# Nanobody swaps against molybdopterin-guanine dinucleotide biosynthesis protein A

The target is bacterial molybdopterin-guanine dinucleotide biosynthesis protein A.

Target sequence: MLHIKSAKYIGDFRLWVAFDDGTSGEVDLEDKLVGPVFEPLKDKAVFSRVSVDPELETVVWPNGADLAPEFLKELHNDQIQPMQKAHG

Starting nanobody, numbered sequentially: QVQLVESGGGLVQPGGSLRLSCAASGRLFSKSLINWVRQPPGKGLEWVSGINGKSDFIVYADSVEGRFTIIRDNDKKMVYLQMTSLKTEDTAVYYCAKDARYDGELYYLFSSEGQGTQVTVSS

This is the structural model for those sequences.
């Protein structure tokens, strides 16, 4: 089971996240803040108030929205690929 | 860590009422934002409503606002969806989920997916 150890706001809609599997990296959430639960986070003053809840072990925002660590890991992996997986 | 099981569906006539239940197991229910989503016949998932752990952030889809009420009872580890003034277009399988995402709806029902509960609104 994957958990978030720490997260830091690094500007715009980006976070630096550290996972409990020893990896870390940047995630950009700009295109993921959709729907009534996440739309309020399009205000950077709200987005920047992200924290890691020590019991949930993931990122949470003031309205109670959270994101699964697996989602963040997949997003990070997708965003660091210079090209999609080679044709197989 | 949170497992969710839906119940309370059934067959009702238009204009009728029904209350769905979402029973949780797991130690972090009281902190988790819980959503109701639904899948109408032959269609993708549609987000319905959400409630945070403290019940101080509650949102509804435009199509159900004023007719549906989401309620949370952390002591009983339950979330409810009270549905009134039901319409035929409310016919769907209803799911409660911890991480339902609106833009990629099917992708984010992982980790807490139940079997859903069928609501059928028909004369």
């Amino acid at each position: 089971m994957l958990h978030i150890k720490s997260a830091k706001y690094i500007g715009d809609f980006r976070l630096w996240v550290a996972f409990d599997d020893g990896t870390s990296g940047e995630v950009d959430l700009e295109d993921k803040l959709v729907g009534p639960v996440f739309e309020p986070l399009k205000d950077k003053a709200v987005f920047s108030r992200v924290s890691v809840d020590p019991e949930l072990e993931t990122v949470v925002w003031p309205n109670g929205a959270d994101l699964a660590p697996e989602f963040l890991k997949e997003l990070h992996n997708d965003q660091i690929q210079p090209m999609q997986k080679a044709h197989g | 860590q949170v497992q969710l099981v839906e119940s309370g569906g059934g067959l009702v006539q238009p204009g009728g009422s029904l209350r769905l239940s979402c029973a949780a197991s797991g130690r972090l229910f009281s902190k988790s934002l819980i959503n109701w989503v639904r899948q109408p016949p032959g269609k993708g998932l549609e987000w319905v409503s959400g409630i945070n752990g403290k019940s101080d952030f509650i949102v509804y889809a435009d199509s159900v606002e004023g007719r549906f009420t989401i309620i949370r009872d952390n002591d009983k580890k339950m979330v409810y969806l009270q549905m009134t003034s039901l319409k035929t277009e409310d016919t769907a399988v209803y799911y409660c989920a911890k991480d339902a995402r609106y833009d990629g709806e099917l992708y984010y029902l992982f980790s807490s997916e139940g079997q859903g509960t069928q609501v059928t609104v028909s004369s």

All structures and outcomes here are computed predictions, plausible but untested by experiment.

## Mutant 1

The binder's Leu28 touches target Glu55 and Leu56, its Phe57 touches target Val37, Pro40 and Asn63, and its Asp103 has no steady partner. How does it fare with tyrosine in place of Leu28 and Phe57, and phenylalanine in place of Asp103?

Result: Predicted binding is weaker than at the start. Tyr57 hydrogen-bonds to the target's Pro36 backbone but leaves Val37 and Pro40, probably a poor trade.

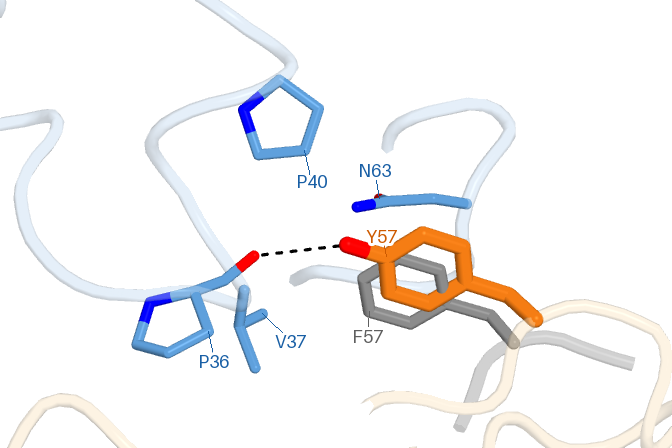
Tyrosine (orange) in place of Phe57 (gray), with target Pro36, Val37 and Pro40 (blue). The close-ups each come from a single predicted structure, whose polar contacts are dashed; only those that persist from model to model count as bonds in the text.

## Mutant 2

Val59 rests on target Pro36, Tyr107 grazes target Phe71, and Tyr108 lacks contacts. Can alanine in place of Val59, lysine in place of Tyr107 and tryptophan in place of Tyr108 beat the working design?

Result: No, predicted binding falls short. Ala59 hardly reaches target Pro36 and the others make no steady contact, suggesting lost packing.

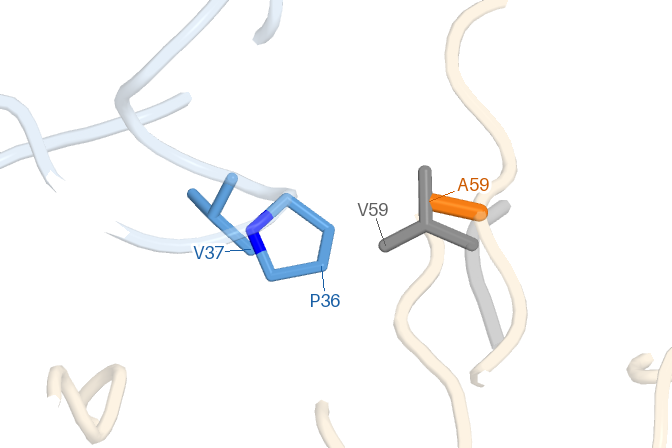
Alanine in place of Val59, with target Pro36 and Val37.

## Mutant 3

Tyr102 only brushes target Val34. Could proline in place of Tyr102, tyrosine in place of Phe57 and leucine in place of Asp103 tighten the hold?

Result: No, the modelled hold is looser. Pro102 gains target Lys32, Phe38, Leu67 and Phe71, but Tyr57 again leaves target Val37, which may outweigh that.

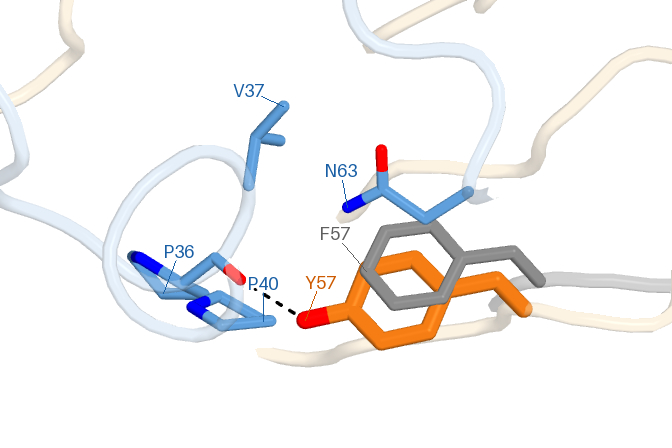
Tyrosine in place of Phe57, with target Pro36 and Val37.

## Mutant 4

Ser32 grazes target Leu56, while Arg101 touches the target's Phe71 and hydrogen-bonds to its Lys32 backbone. Is binding gained with leucine in place of Ser32, tyrosine in place of Phe57 and glycine in place of Arg101?

Result: No, a large loss is predicted. No reliable pose emerges to explain it.

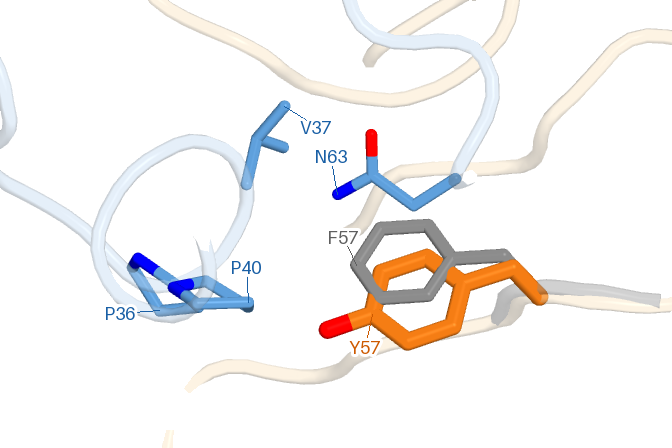
Tyrosine in place of Phe57, overlaid on the earlier pose by target Val37.

## Mutant 5

Lys31 forms salt bridges with target Asp53 and Glu55, and Leu33 meets target Val37 and Gly64. Do methionine in place of Lys31, histidine in place of Leu33 and tryptophan in place of Tyr108 damage the interface?

Result: Yes, predicted binding suffers greatly. The pose is uncertain, but lost charge pairing and a more polar position 33 are plausible causes.

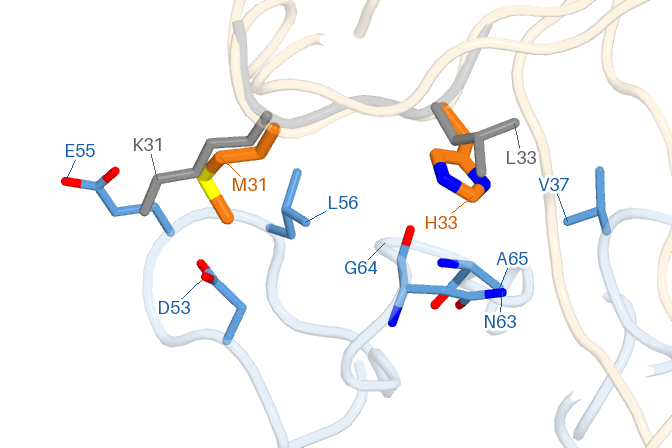
Methionine and histidine in place of Lys31 and Leu33, overlaid by target Val37, Asp53 and Glu55.

## Mutant 6

Arg101 lies against target Lys32 and Phe71. How do glutamine in place of Arg101, tyrosine in place of Phe57 and valine in place of Tyr108 affect binding?

Result: It is predicted to weaken. Gln101 finds target Phe38 and Leu67, but the lost arginine contacts and Tyr57's reduced packing may cost more.

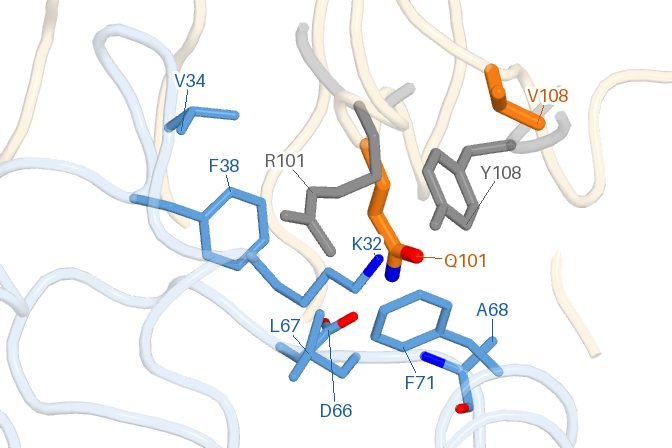
Glutamine and valine in place of Arg101 and Tyr108, with target Lys32, Phe38 and Leu67.

## Mutant 7

Ser32 and Tyr102 make only glancing contact, unlike Arg101. Can leucine in place of Ser32, glycine in place of Arg101 and arginine in place of Tyr102 outdo the working design?

Result: Yes, predicted binding improves, and all three swaps are kept. Leu32 packs against target Leu56 and Arg27 pairs with target Glu55, perhaps outweighing Arg101's lost contacts. Arg102 merely skims the target.

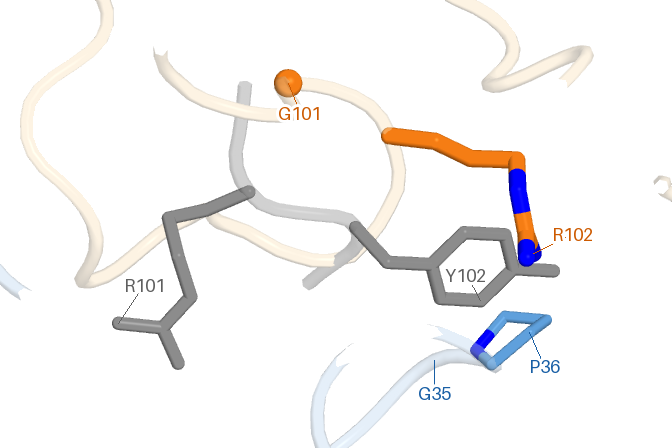
Glycine and arginine in place of Arg101 and Tyr102, with target Gly35 and Pro36.

## Mutant 8

Phe57 still covers target Val37, Pro40 and Asn63, and Asp103 now brushes target Val34. Do tryptophan in place of Phe57 and serine in place of Asp103 bring a gain?

Result: Yes, a gain is predicted, and both carry forward. Trp57 retains target Val37 and Asn63, and Ser103 meets target Lys32 and Phe71. The pose shifts, pairing Arg102 with target Glu74 and bonding Gly101's backbone to target Ala68, which probably helps.

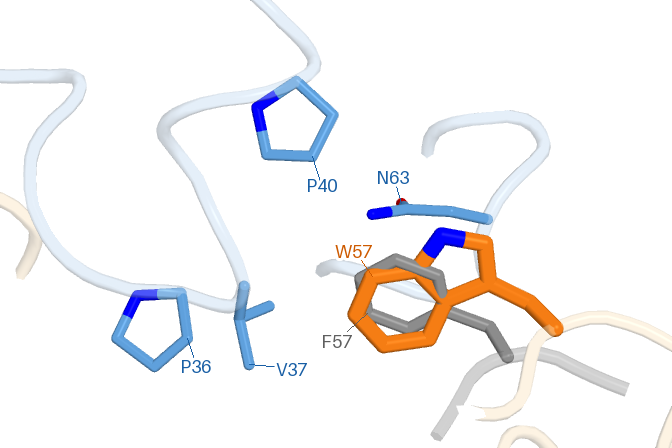
Tryptophan in place of Phe57, with target Val37 and Asn63.

## Mutant 9

Leu28 contacts target Glu55 and Leu56, while Leu32 and Ala100 barely reach the target. Do arginine in place of Leu28, isoleucine in place of Leu32 and tyrosine in place of Ala100 harm the interface?

Result: Yes, computed binding suffers badly. Arg28 adds a hydrogen bond and a salt bridge, the latter to target Glu57, so the contacts do not explain this.

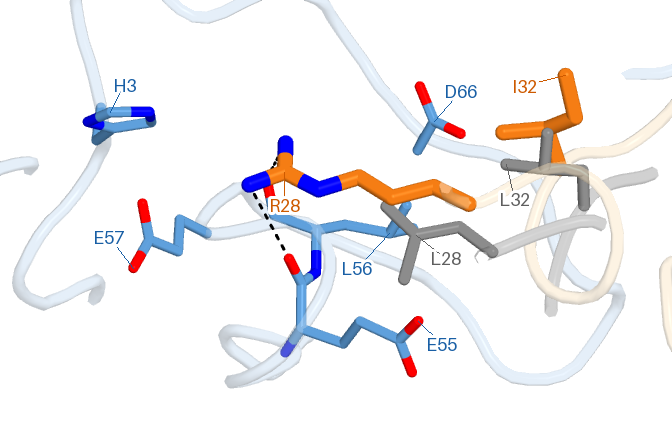
Arginine and isoleucine in place of Leu28 and Leu32, with target Glu55, Leu56 and Glu57.

## Mutant 10

Leu32 grazes target Leu56, Gly101 bonds to target Ala68, and Arg102 engages target Phe71 and Glu74. What happens with serine back in place of Leu32, arginine in place of Gly101 and tyrosine in place of Arg102?

Result: Predicted binding is far weaker. The pose moves and Tyr102 settles on target Pro36. Losing the backbone bond and salt bridge likely matters.

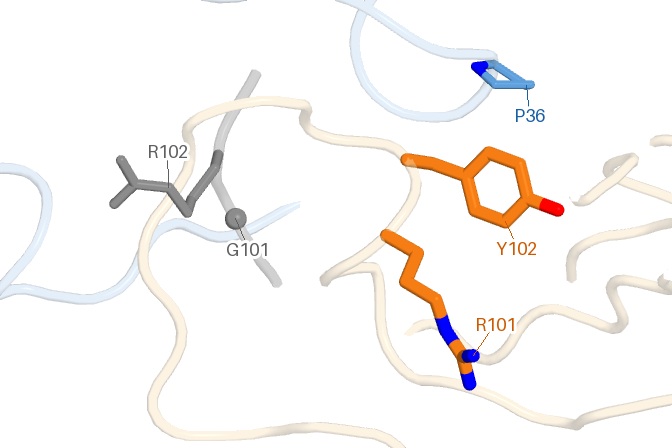
Arginine and tyrosine in place of Gly101 and Arg102, with target Pro36.

## Mutant 11

Trp57 touches target Val37 and Asn63, and Arg102 pairs with target Glu74. Can phenylalanine in place of both beat the working design?

Result: No, modelled binding falls short. Phe102 reaches target Phe38 and Leu67, but salt bridges to target Asp66 and Glu74 vanish, as does the bond to target Ala68. Extra packing apparently cannot compensate.

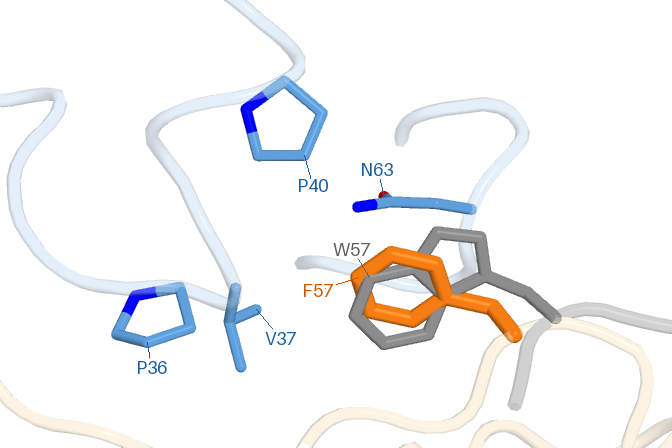
Phenylalanine in place of Trp57, with target Val37 and Pro40.

## Mutant 12

Ala100 just brushes target Ala68. Could glutamine in place of Ala100, with phenylalanine in place of Trp57 and Arg102, tighten the hold?

Result: No, a looser hold is expected. Gln100 meets target Val37 and Phe38, but the same polar links disappear, probably at similar cost.

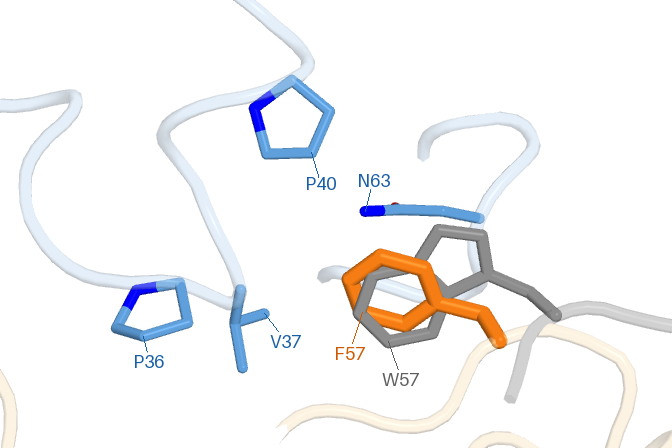
Phenylalanine in place of Trp57, with target Pro40 and Asn63.

## Mutant 13

Ala100 and Glu105 graze target Ala68 and Val34 respectively, and Leu106 lacks contacts. Is binding gained with glycine in place of Ala100 and Leu106, and proline in place of Glu105?

Result: Yes, predicted binding rises, and this becomes the working design. Pro105 nestles against target Lys32, Phe38, Leu67 and Phe71, a largely hydrophobic patch that likely prefers its ring to a carboxylate. Gly100 takes over the backbone bond to target Ala68.

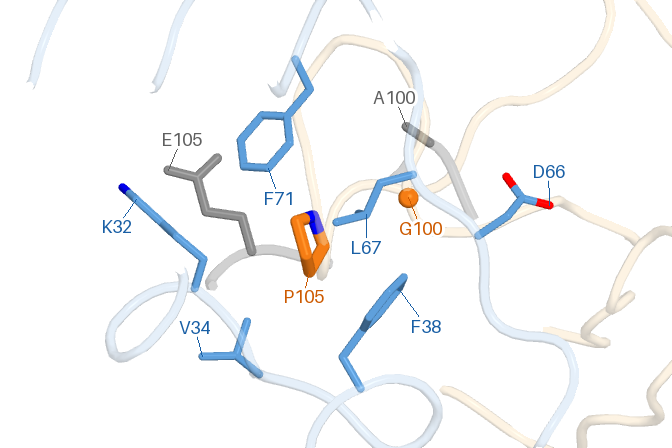
Glycine and proline in place of Ala100 and Glu105, with target Phe38, Leu67 and Phe71.

## Mutant 14

Trp57 covers target Val37, Gly100 bonds to target Ala68, and Arg102 now pairs with target Glu70. Do tyrosine in place of Trp57 and Arg102, and serine in place of Gly100, hurt the interface?

Result: Yes, predicted binding drops sharply. All three interactions go, and new hydrogen bonds to target Pro36 and Asp66 seem inadequate replacements.

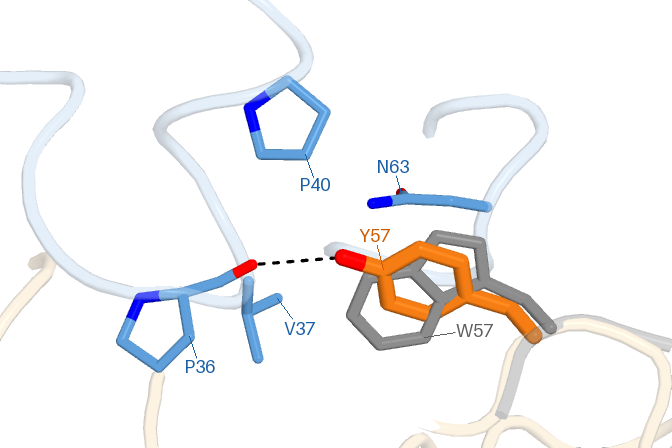
Tyrosine in place of Trp57, with target Pro36 and Val37.

## Mutant 15

Leu33 sits against target Val37 and Gly64, and Ser103 skims target Phe71. How does the binder fare with phenylalanine in place of Leu33 and isoleucine in place of Ser103?

Result: It is predicted to bind much more weakly. Phe33 loses target Gly64, Ile103 has no steady partner, and Gly100's bond breaks. The ring may be too bulky here.

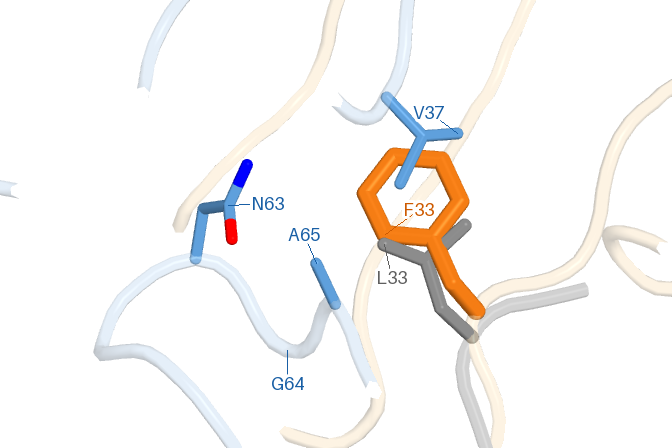
Phenylalanine in place of Leu33, with target Val37 and Gly64.

## Mutant 16

Lys31 bridges target Asp53 and Glu55, while Asn35 grazes target Val37, which Trp57 covers. Can methionine in place of Lys31, tryptophan in place of Asn35 and histidine in place of Trp57 surpass the working design?

Result: No, predicted binding falls far short, with no dependable pose. As in mutant 5, removing Lys31's charge is a suspect, though never isolated.

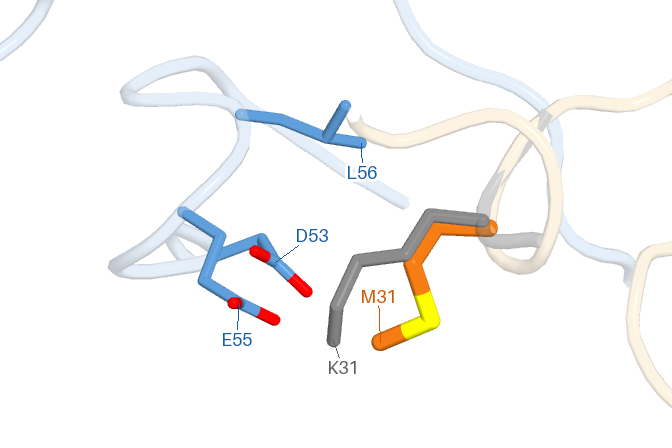
Methionine in place of Lys31, overlaid on the earlier pose by target Asp53 and Glu55.

## Mutant 17

Gly100 holds target Ala68, and Arg102 holds target Glu70. Could glutamine in place of Gly100 and tyrosine in place of Arg102 strengthen the grip?

Result: No, the computed grip is far looser. Tyr102 moves to target Val34, and the missing backbone bond and salt bridge probably explain the drop.

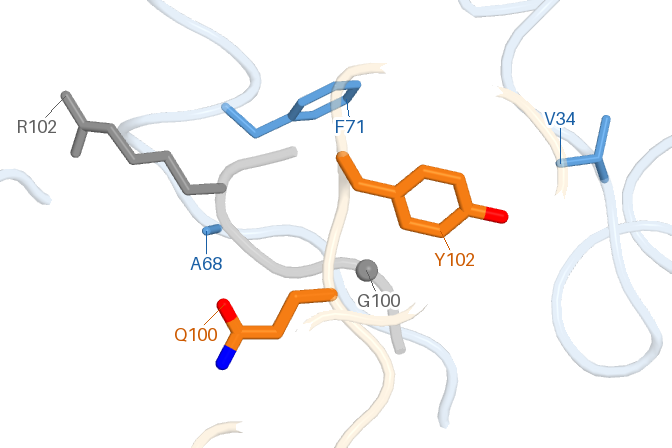
Glutamine and tyrosine in place of Gly100 and Arg102, with target Val34 and Ala68.

## Mutant 18

Lys98 and Arg102 pair with target Asp66 and Glu70, and Pro105 covers the hydrophobic patch. Do asparagine in place of Lys98, leucine in place of Arg102 and tyrosine in place of Pro105 bring a gain?

Result: No, a heavy loss is predicted. The pose shifts, both salt bridges disappear, and Tyr105 keeps only target Phe71. Each may contribute.

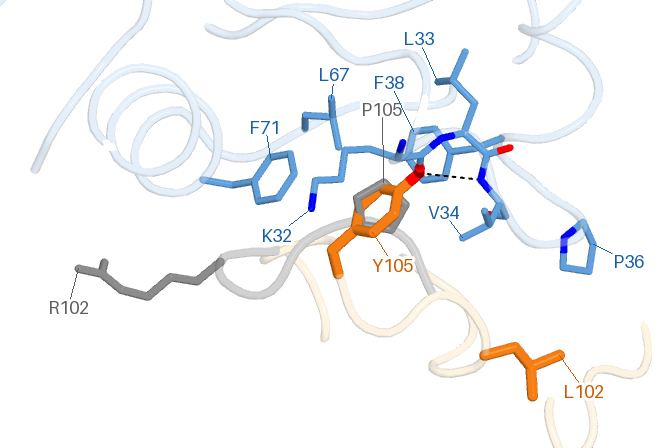
Leucine and tyrosine in place of Arg102 and Pro105, with target Phe38 and Phe71.

## Mutant 19

Trp57 touches target Val37 and Asn63, and Gly100 bonds to target Ala68, which Gly101 brushes. Do phenylalanine in place of Trp57, alanine in place of Gly100 and arginine in place of Gly101 damage the interface?

Result: Yes, predicted binding suffers severely. Phe57 adds target Pro40, but Ala100 loses the backbone bond, suggesting the loop needs glycine's flexibility.

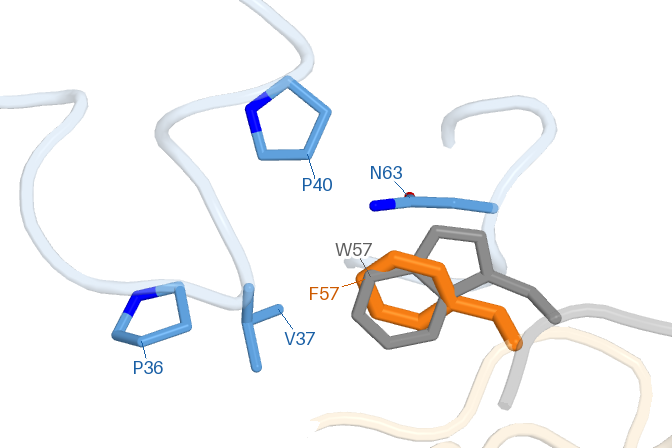
Phenylalanine in place of Trp57, with target Val37 and Pro40.

## What does this target want?

Mutant 13 is the best design, predicted to bind far better than the start. It combines the swaps of mutants 7, 8 and 13.

Final sequence: QVQLVESGGGLVQPGGSLRLSCAASGRLFSKLLINWVRQPPGKGLEWVSGINGKSDWIVYADSVEGRFTIIRDNDKKMVYLQMTSLKTEDTAVYYCAKDGGRSGPGYYLFSSEGQGTQVTVSS

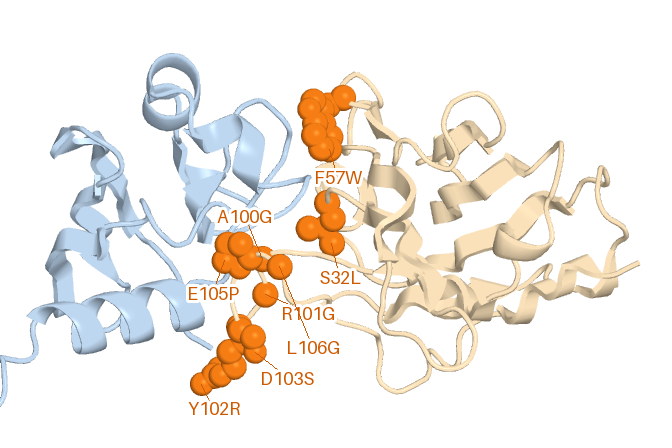
The final complex, with the target pale blue, the binder pale orange and changed side chains as orange spheres.

The predictions favor positive side chains facing the target's acids: Lys31 for target Asp53 and Glu55, Lys98 for target Asp66, and Arg102 for target Glu70. They also favor fitted hydrophobic contacts: Leu28 on target Leu56, Leu33 and Trp57 on target Val37, and Pro105 on target Phe38, Leu67 and Phe71. Glycines at 100 and 101 seem to let the binder's backbone reach target Ala68.

Because swaps came in groups, individual roles remain inferences. Still, the predictions argue against removing those charges, putting tyrosine at 57 or a ring at 33, and enlarging the glycines at 100 and 101.